The target is a bacterial DUF551 domain-containing protein.

Target sequence: MKWIAMEEQKPTPKIQFALFLVATDKGVGVAEYWPMDGFRNLRISGNTQYSSYDVTHWMPLPQPPTE

Starting minibinder sequence: DNLDMAKVRRVEAAVSAIEAALPTASPSTLLIVAYALLYYLYNFLREVERRAGSRRARRARRALERIIRRLRRIIRRIERR

Co-folded model of the target and the binder:
């Protein structure tokens, strides 16, 4: 999978929320995306401050094989 | 609450997907994803521990501890490659 720019497309989870890998000005992390609220619970390892992050790109986490 | 276990199921699926990708994905890509997920899990665990007065919170806490241990083992496997 490749990084998807937020300006090109926002995540569209089929359910209440989903987890995504996100790229930000402070680094890479995992966040919940909630269609009504945007990203939640994003924290970046190595950053000790709680701060706002500019999410620029996202991609789906790897999915388990389906049968 | 029910939301905690919904999040647990999503993170467990993600850990399983990382493990399934071990034979085929780049180790450096997997490490980026795995460490990012591990940090999310530690923060989620801290939040659940703050609420640890209920049976649902204790269930979620135990599940998260298992998932973190599993993910740490997967990270060691990636690093050995």
């Amino acid at each position: 999978m490749k990084w998807i720019a937020m300006e090109e497309q926002k995540p569209t989870p089929k359910i209440q929320f989903a987890l995504f890998l996100v790229a930000t000005d402070k680094g890479v992390g995992v966040a919940e995306y909630w269609p009504m609220d945007g990203f939640r619970n994003l924290r970046i390892s190595g950053n000790t401050q709680y701060s706002s992050y500019d999410v620029t790109h996202w991609m789906p986490l790897p999915q388990p094989p389906t049968e | 609450d029910n939301l905690d276990m919904a999040k647990v199921r999503r993170v467990e699926a993600a850990v399983s997907a990382i493990e399934a990708a071990l034979p085929t994905a780049s180790p450096s890509t997997l490490l980026i994803v795995a460490y990012a997920l591990l940090y999310y899990l530690y923060n989620f665990l801290r939040e659940v521990e703050r609420r640890a007065g209920s049976r649902r919170a204790r269930r979620a806490r135990r599940a998260l501890e298992r998932i973190i241990r599993r993910l740490r083992r997967i990270i060691r496997r990636i690093e050995r490659r």

Every structure and outcome here is a computed prediction, not a laboratory measurement.

## Mutant 1

What do Ala6→Gly, Lys7→Arg and Ala14→Met in the binder's first helix do alongside Tyr40→Leu in its second?

Result: Predicted affinity is lower than for the starting design, which remains the baseline. The mutant cannot be placed reliably. Originally, Lys7 forms a salt bridge with target Glu32, while Tyr40 hydrogen-bonds to it and rests against target Leu19 and Val30. Leucine lacks the ring and hydroxyl, but any of the substitutions could be responsible.

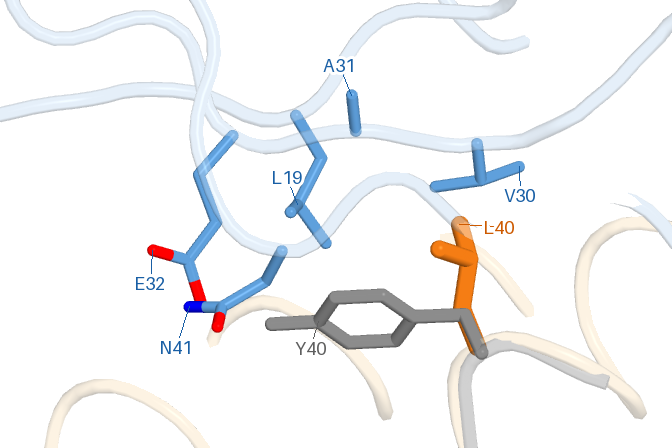
Tyr40→Leu overlaid on the earlier pose near target Leu19, Val30 and Glu32, with the old side chain gray, the new one orange and target residues blue. Here and below, any dashes link polar atoms that lie close in one sampled model; the text goes by what most predictions agree on, which may be fewer bonds.

## Mutant 2

What if Tyr40→Leu comes with Arg10→Tyr and Ala17→Gly?

Result: The combination is computed to be unfavorable and is dropped. No dependable binding geometry emerges. In the baseline, Arg10 lies along target Ile15, Phe17 and Leu19, and Ala17 meets target Pro62, Gln63 and Pro64. Glycine may loosen the helix, though the recurring leucine is also a suspect.

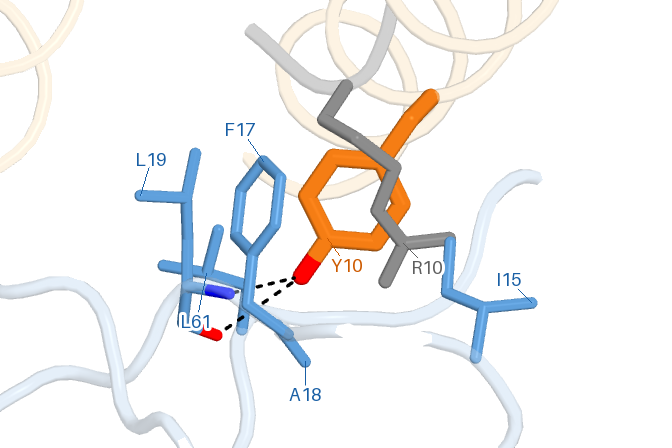
Arg10→Tyr near target Ile15, Phe17 and Leu19.

## Mutant 3

How does the binder respond to Lys7→Arg, Val11→Ile, Ala20→Ile and Ile32→Ala?

Result: Predicted affinity falls, and the baseline stands. The mutant's position is uncertain. Arginine keeps the charge that suits target Glu32, but isoleucine adds bulk where Ala20 meets target Pro65, and alanine shortens the side chain touching target Val28. Their effects cannot be separated.

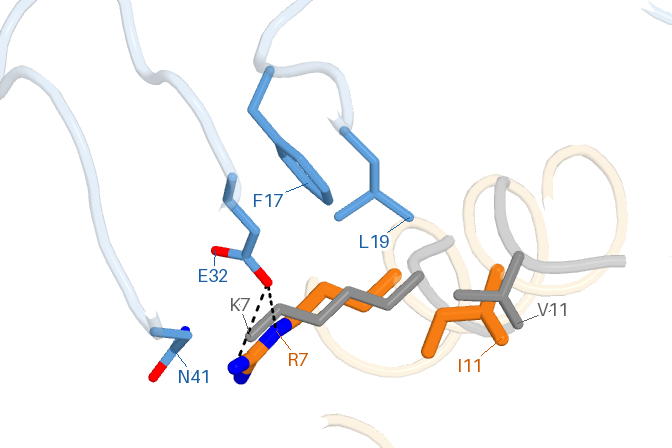
Lys7→Arg and Val11→Ile near target Phe17, Leu19 and Glu32.

## Mutant 4

What does Ala17→Asn do alone?

Result: It is computed to be unfavorable, so alanine stays. A larger, polar side chain replaces the methyl group facing target Pro62, Gln63 and Pro64. This binder may not accommodate it, but with no reliable model of the complex, the cause is unclear.

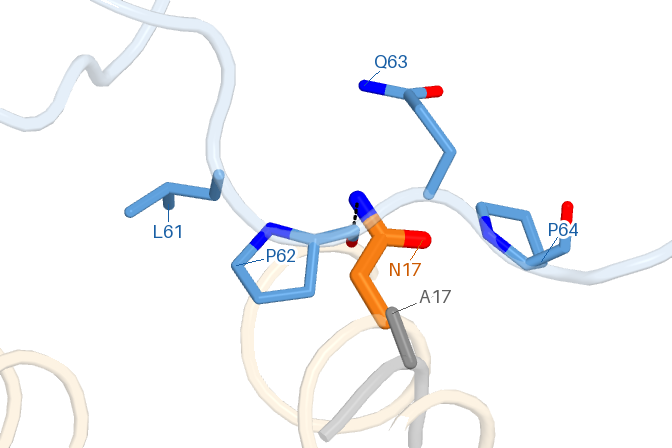
Ala17→Asn beside target Leu61 through Pro64.

## Mutant 5

What follows from Asn43→Gly in the second helix?

Result: Predicted affinity rises, and this becomes the baseline. Asn43 lay against target Arg43, which glycine only grazes. Binder Tyr39 also loses contact with target Arg43 and Ile44. Lost contacts do not explain a gain, although removing the side chain might relieve crowding.

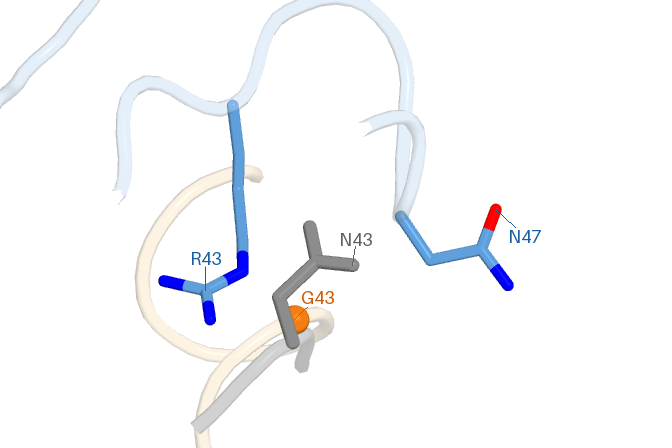
Asn43→Gly near target Arg43 and Asn47.

## Mutant 6

How do Arg10→Ala, Thr29→Asp and Ile32→Leu fare together?

Result: Predicted affinity is higher, and all three are kept. Arg10 had touched target Ile15 and Phe17, hydrogen-bonding to the latter's backbone; alanine meets target Leu19 instead. Asp29 retains threonine's contact with target Met1. Leu32 sits more firmly against target Met1 and Val28 than isoleucine did, so better hydrophobic fit may contribute.

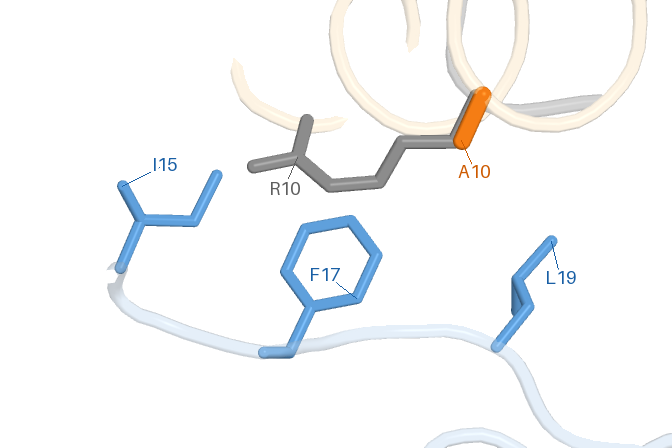
Arg10→Ala near target Ile15, Phe17 and Leu19.

## Mutant 7

What happens when Ala17→Asn is joined by Ala21→Asn and Tyr39→Ser?

Result: The set is computed to be favorable and enters the baseline. Asn17 keeps alanine's contacts and adds a hydrogen bond to the backbone of target Pro62. Asn21 bonds to the backbone of target Gln63, where alanine had no steady contact. Ser39 touches target Ile44 rather than Ser45. Binder Ile18 gains contact with target Pro62, while Leu32 loses target Val28.

Short amides plausibly suit the exposed backbone of this proline-rich loop. Since Asn17 alone was unfavorable in the starting design, its value appears to depend on the surrounding sequence.

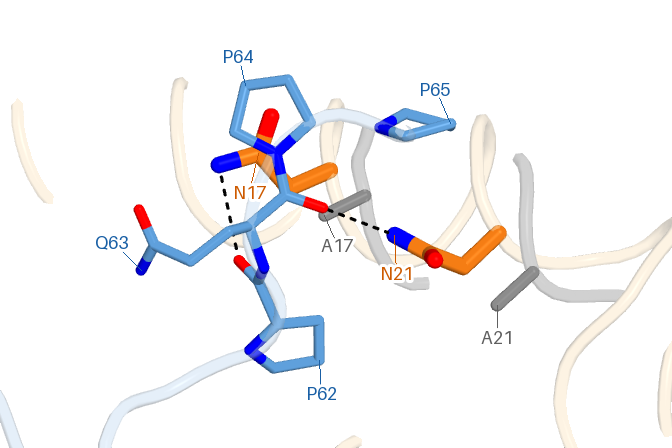
Ala17→Asn and Ala21→Asn beside target Pro62 through Pro65.

## Mutant 8

What is the effect of Ala6→Met with Val33→Ile?

Result: Predicted affinity rises, and both carry forward. Met6 meets target Phe17, as alanine did. Ile33 keeps valine's contact with target Pro62, though in this model it loses target Met1. Larger nonpolar side chains may cover these ring surfaces better, but no new partner explains the gain.

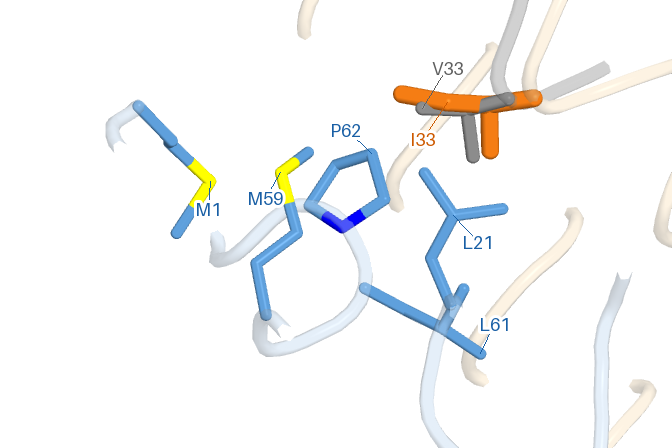
Val33→Ile near target Met1, Leu21 and Pro62.

## Mutant 9

What comes of Val11→Ala, Asn21→Gln, Leu37→Ile and Ser39→Val?

Result: Predicted affinity falls sharply, and none is adopted. Gln21 touches target Pro62 but loses the backbone bond to Gln63. Ile37 only skims target Val30, where leucine sat firmly. Binder Ile18 and Ala20 lose target Pro62 and Pro65. Ala11 stays marginal, and Val39 touches more of the target's Arg43–Ser45 loop. The losses suggest that length and branching matter even among similar residues.

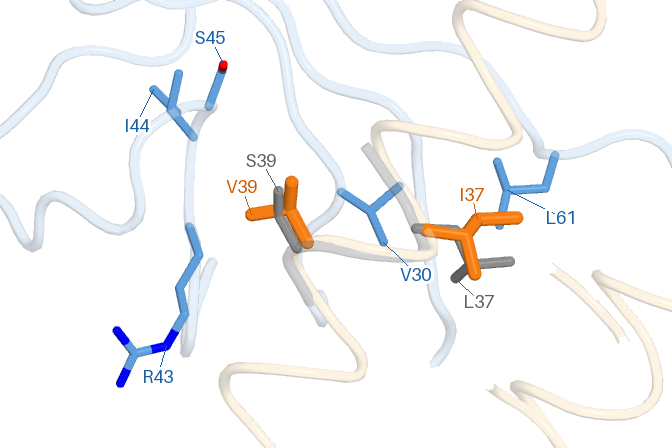
Ser39→Val and Leu37→Ile near target Val30, Arg43, Ile44 and Ser45.

## Mutant 10

How does Asn17→Glu fare with Glu47→Gln?

Result: Predicted affinity is much lower, leaving the baseline unchanged. Glu17 still meets the proline-rich loop but cannot donate a hydrogen bond to the backbone of target Pro62. Binder Asn21 loses its bond too, and Ile18 and Ala20 lose their proline contacts. This probably outweighs Gln47's new hydrogen bond to target Asn41.

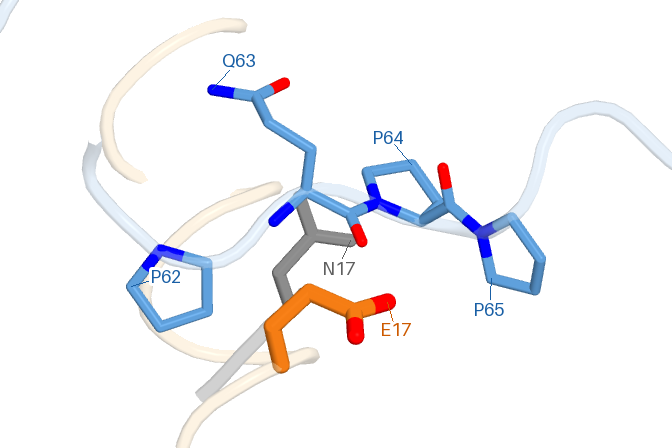
Asn17→Glu beside target Pro62 through Pro65.

## Mutant 11

What do Ile18→Tyr, Ser39→Gln and Arg46→Asp do together?

Result: They are computed to be unfavorable and are set aside. Tyr18 and Gln39 only brush target Pro62 and Arg43, respectively, where their predecessors made firm contact. Asp46 removes a positive charge near target Arg43 but finds no steady partner. Binder Ala10 and Val11 gain contact with target Phe17 and Leu19, apparently too little to compensate.

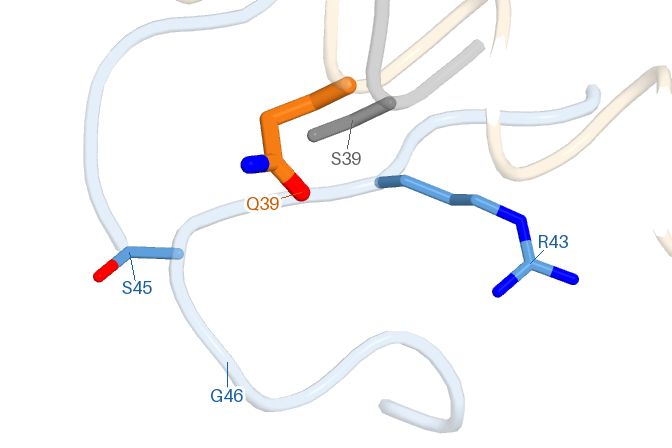
Ser39→Gln near target Arg43, Ser45 and Gly46.

## Mutant 12

What about Leu3→Ile with Tyr40→Phe?

Result: Predicted affinity is about the same, so the baseline stays. Leu3 rested on target Phe17 and Trp34, whereas isoleucine lightly touches target Gln16 and Trp34. Phe40 loses the hydrogen bond to target Glu32 but still lies against Leu19, Val30 and Glu32. The ring therefore seems more important than the hydroxyl.

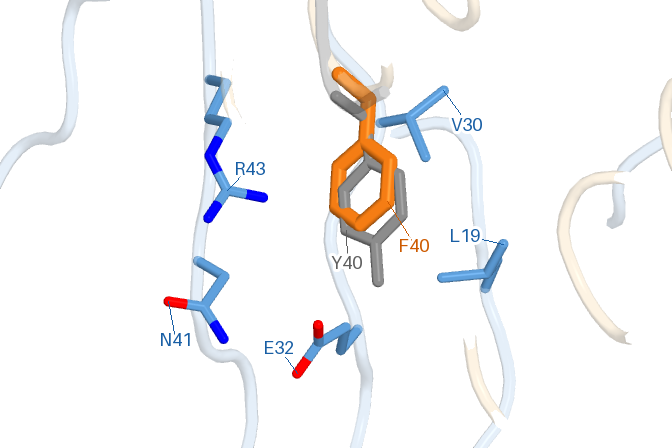
Tyr40→Phe near target Leu19, Val30 and Glu32.

## Mutant 13

How does the second helix respond to Ala36→Met, Leu37→Phe and Tyr40→Asp?

Result: The trio is computed to be strongly unfavorable and is discarded. No trustworthy arrangement is found. Ala36 and Leu37 had fitted against target Gly29 and Val30, where extra bulk could clash. Aspartate would replace the ring with a negative charge near target Glu32. Any of these could contribute.

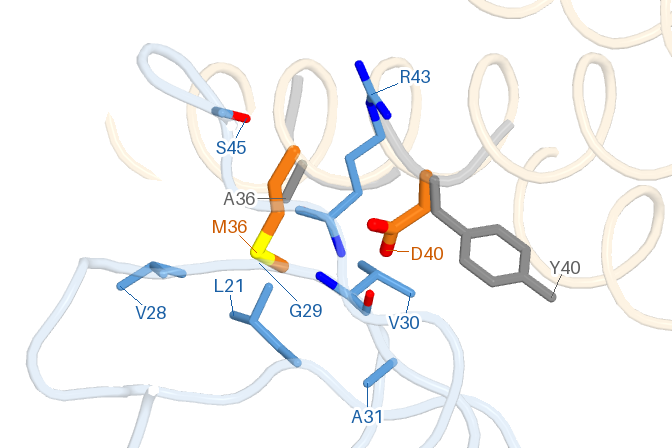
Tyr40→Asp and Ala36→Met overlaid on the earlier pose near target Val28, Gly29 and Val30.

## Mutant 14

What does Glu47→Asp do alone?

Result: Predicted affinity is essentially unchanged, and glutamate stays. Glu47 only grazed target Asn41, while aspartate forms a salt bridge with target Arg43. Exposed charge pairs often add little because water competes for both partners, which may apply here.

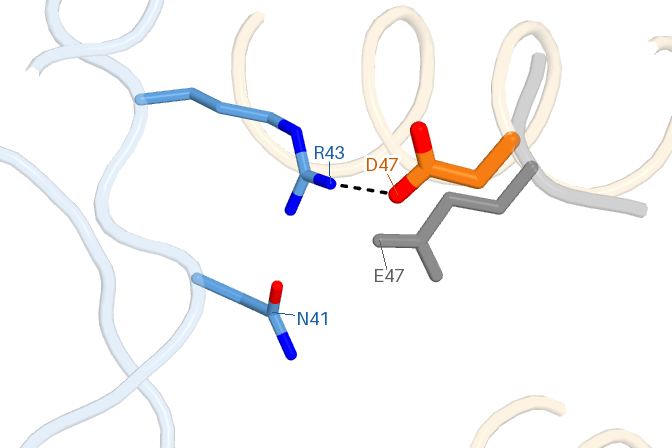
Glu47→Asp near target Asn41 and Arg43.

## Mutant 15

What if Glu47→Asp accompanies Ala10→Gln, Val11→Ala and Ala52→Leu?

Result: Predicted affinity is higher, and all four join the baseline. Where Ala10 touched only target Leu19, glutamine contacts Ala18 and Leu19 and hydrogen-bonds to the backbone of target Phe17 and Leu19. Ala11 remains marginal, and loop position 52 has no steady contact before or after. Asp47 again pairs with target Arg43 but was neutral alone. Gln10, whose amide can both donate and accept hydrogen bonds, is the likeliest contributor, though it is not tested separately.

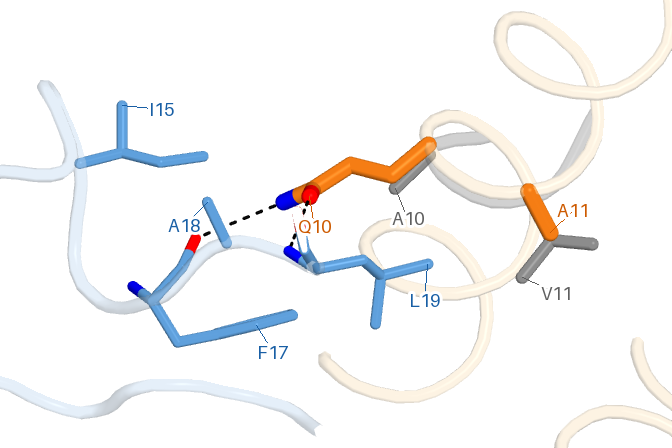
Ala10→Gln and Val11→Ala near target Phe17, Ala18 and Leu19.

## Mutant 16

What follows from Phe44→Leu?

Result: The substitution is computed to be roughly neutral and is not kept. Phenylalanine's faint contact with target Arg43 disappears with leucine, suggesting that it contributes little.

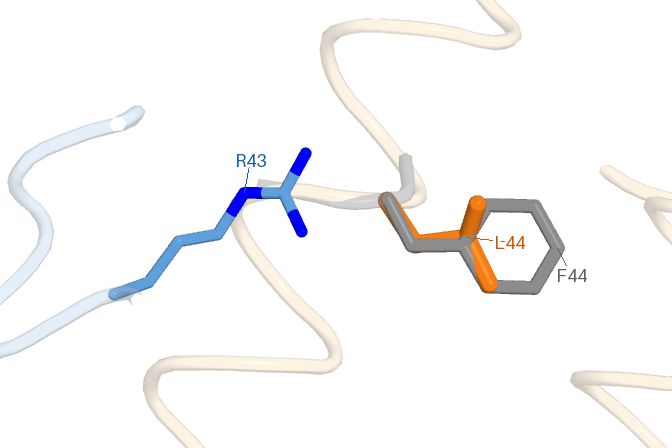
Phe44→Leu near target Arg43.

## Mutant 17

How does Ala11→Ser fare?

Result: Predicted affinity holds about level, and alanine remains. Both side chains only skim target Leu19, so the added hydroxyl appears to have little to help or disturb.

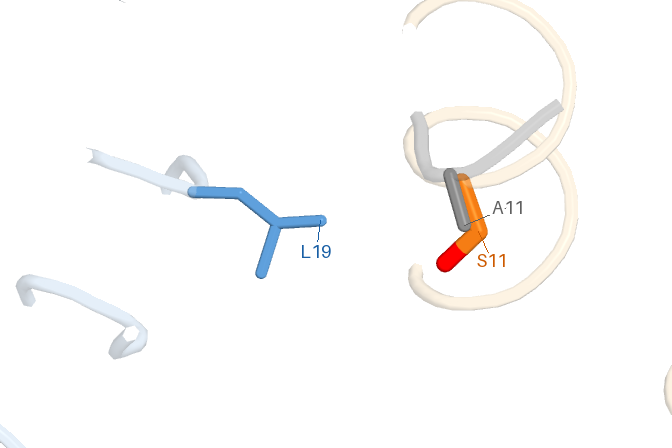
Ala11→Ser near target Leu19.

## Mutant 18

What is the effect of Met6→Leu, Asn21→Arg, Tyr40→Arg and Gly43→Val?

Result: Predicted affinity falls steeply, and the baseline is retained. The binder's placement becomes unreliable. The arginines replace an amide bonded to target Gln63 and a ring covering target Leu19 and Val30. Valine adds bulk near target Arg43, and leucine alters the side chain facing target Phe17. No single cause can be identified.

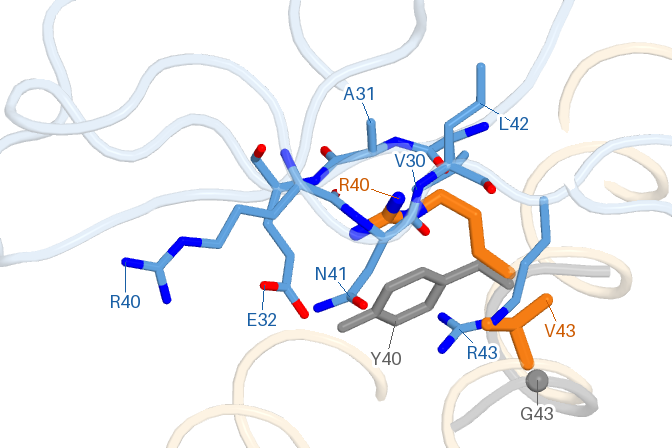
Tyr40→Arg and Gly43→Val overlaid on the earlier pose near target Val30, Glu32 and Arg43.

## Mutant 19

What comes of Ala14→Ser, Asn21→Lys and Ile33→Ser?

Result: Predicted affinity is far lower, and the substitutions are dropped. The complex cannot be modelled with confidence. In the baseline, Ala14 meets target Leu61, and Ile33 meets target Met1 and Pro62. Serines probably suit these nonpolar surfaces poorly, and lysine may not reproduce Asn21's backbone bond.

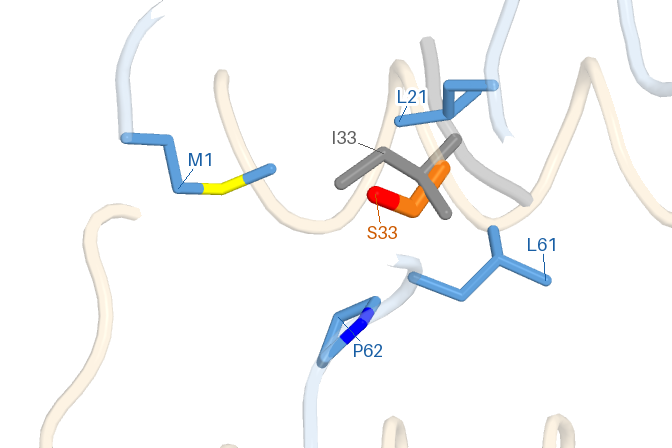
Ile33→Ser near target Met1, Leu21, Leu61 and Pro62.

## What the predictions favor

The best design is mutant 15, with a confidently modelled interface and far higher predicted affinity than the starting binder.

Final sequence: DNLDMMKVRQAEAAVSNIEANLPTASPSDLLLIAYALLSYLYGFLRDVERRLGSRRARRARRALERIIRRLRRIIRRIERR

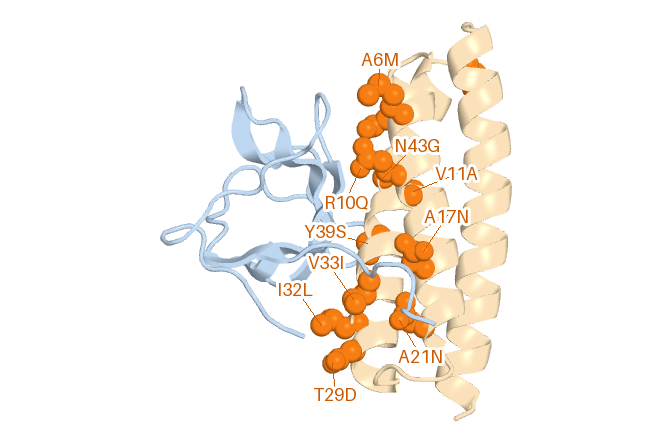
The final complex, with the target pale blue, the binder pale orange and side chains that differ from the start as orange spheres.

The predictions favor a nonpolar center flanked by amides that bond to the target's backbone, though most evidence comes from combined substitutions. The center has an aromatic ring at binder position 40 over target Leu19 and Val30, small Ala36 against target Gly29, and Leu37 against target Val30. Binder Ala14, Ile18, Leu32 and Ile33 cover target Leu61, Pro62, Val28 and Met1.

On one flank, binder Gln10 bonds to the backbone of target Phe17 and Leu19. Nearby, binder Leu3 and Met6 cover target Phe17, and Lys7 pairs with target Glu32. On the other flank, binder Asn17 and Asn21, favored as a pair, bond to the backbone of target Pro62 and Gln63. Glycine is preferred over asparagine at binder position 43, while the modest changes tried at 11, 44 and 47 seem to matter little.

The predictions argue against losing the ring at 40, enlarging 36 and 37, making 14 and 33 polar, or replacing the asparagines at 17 and 21 with longer or charged side chains.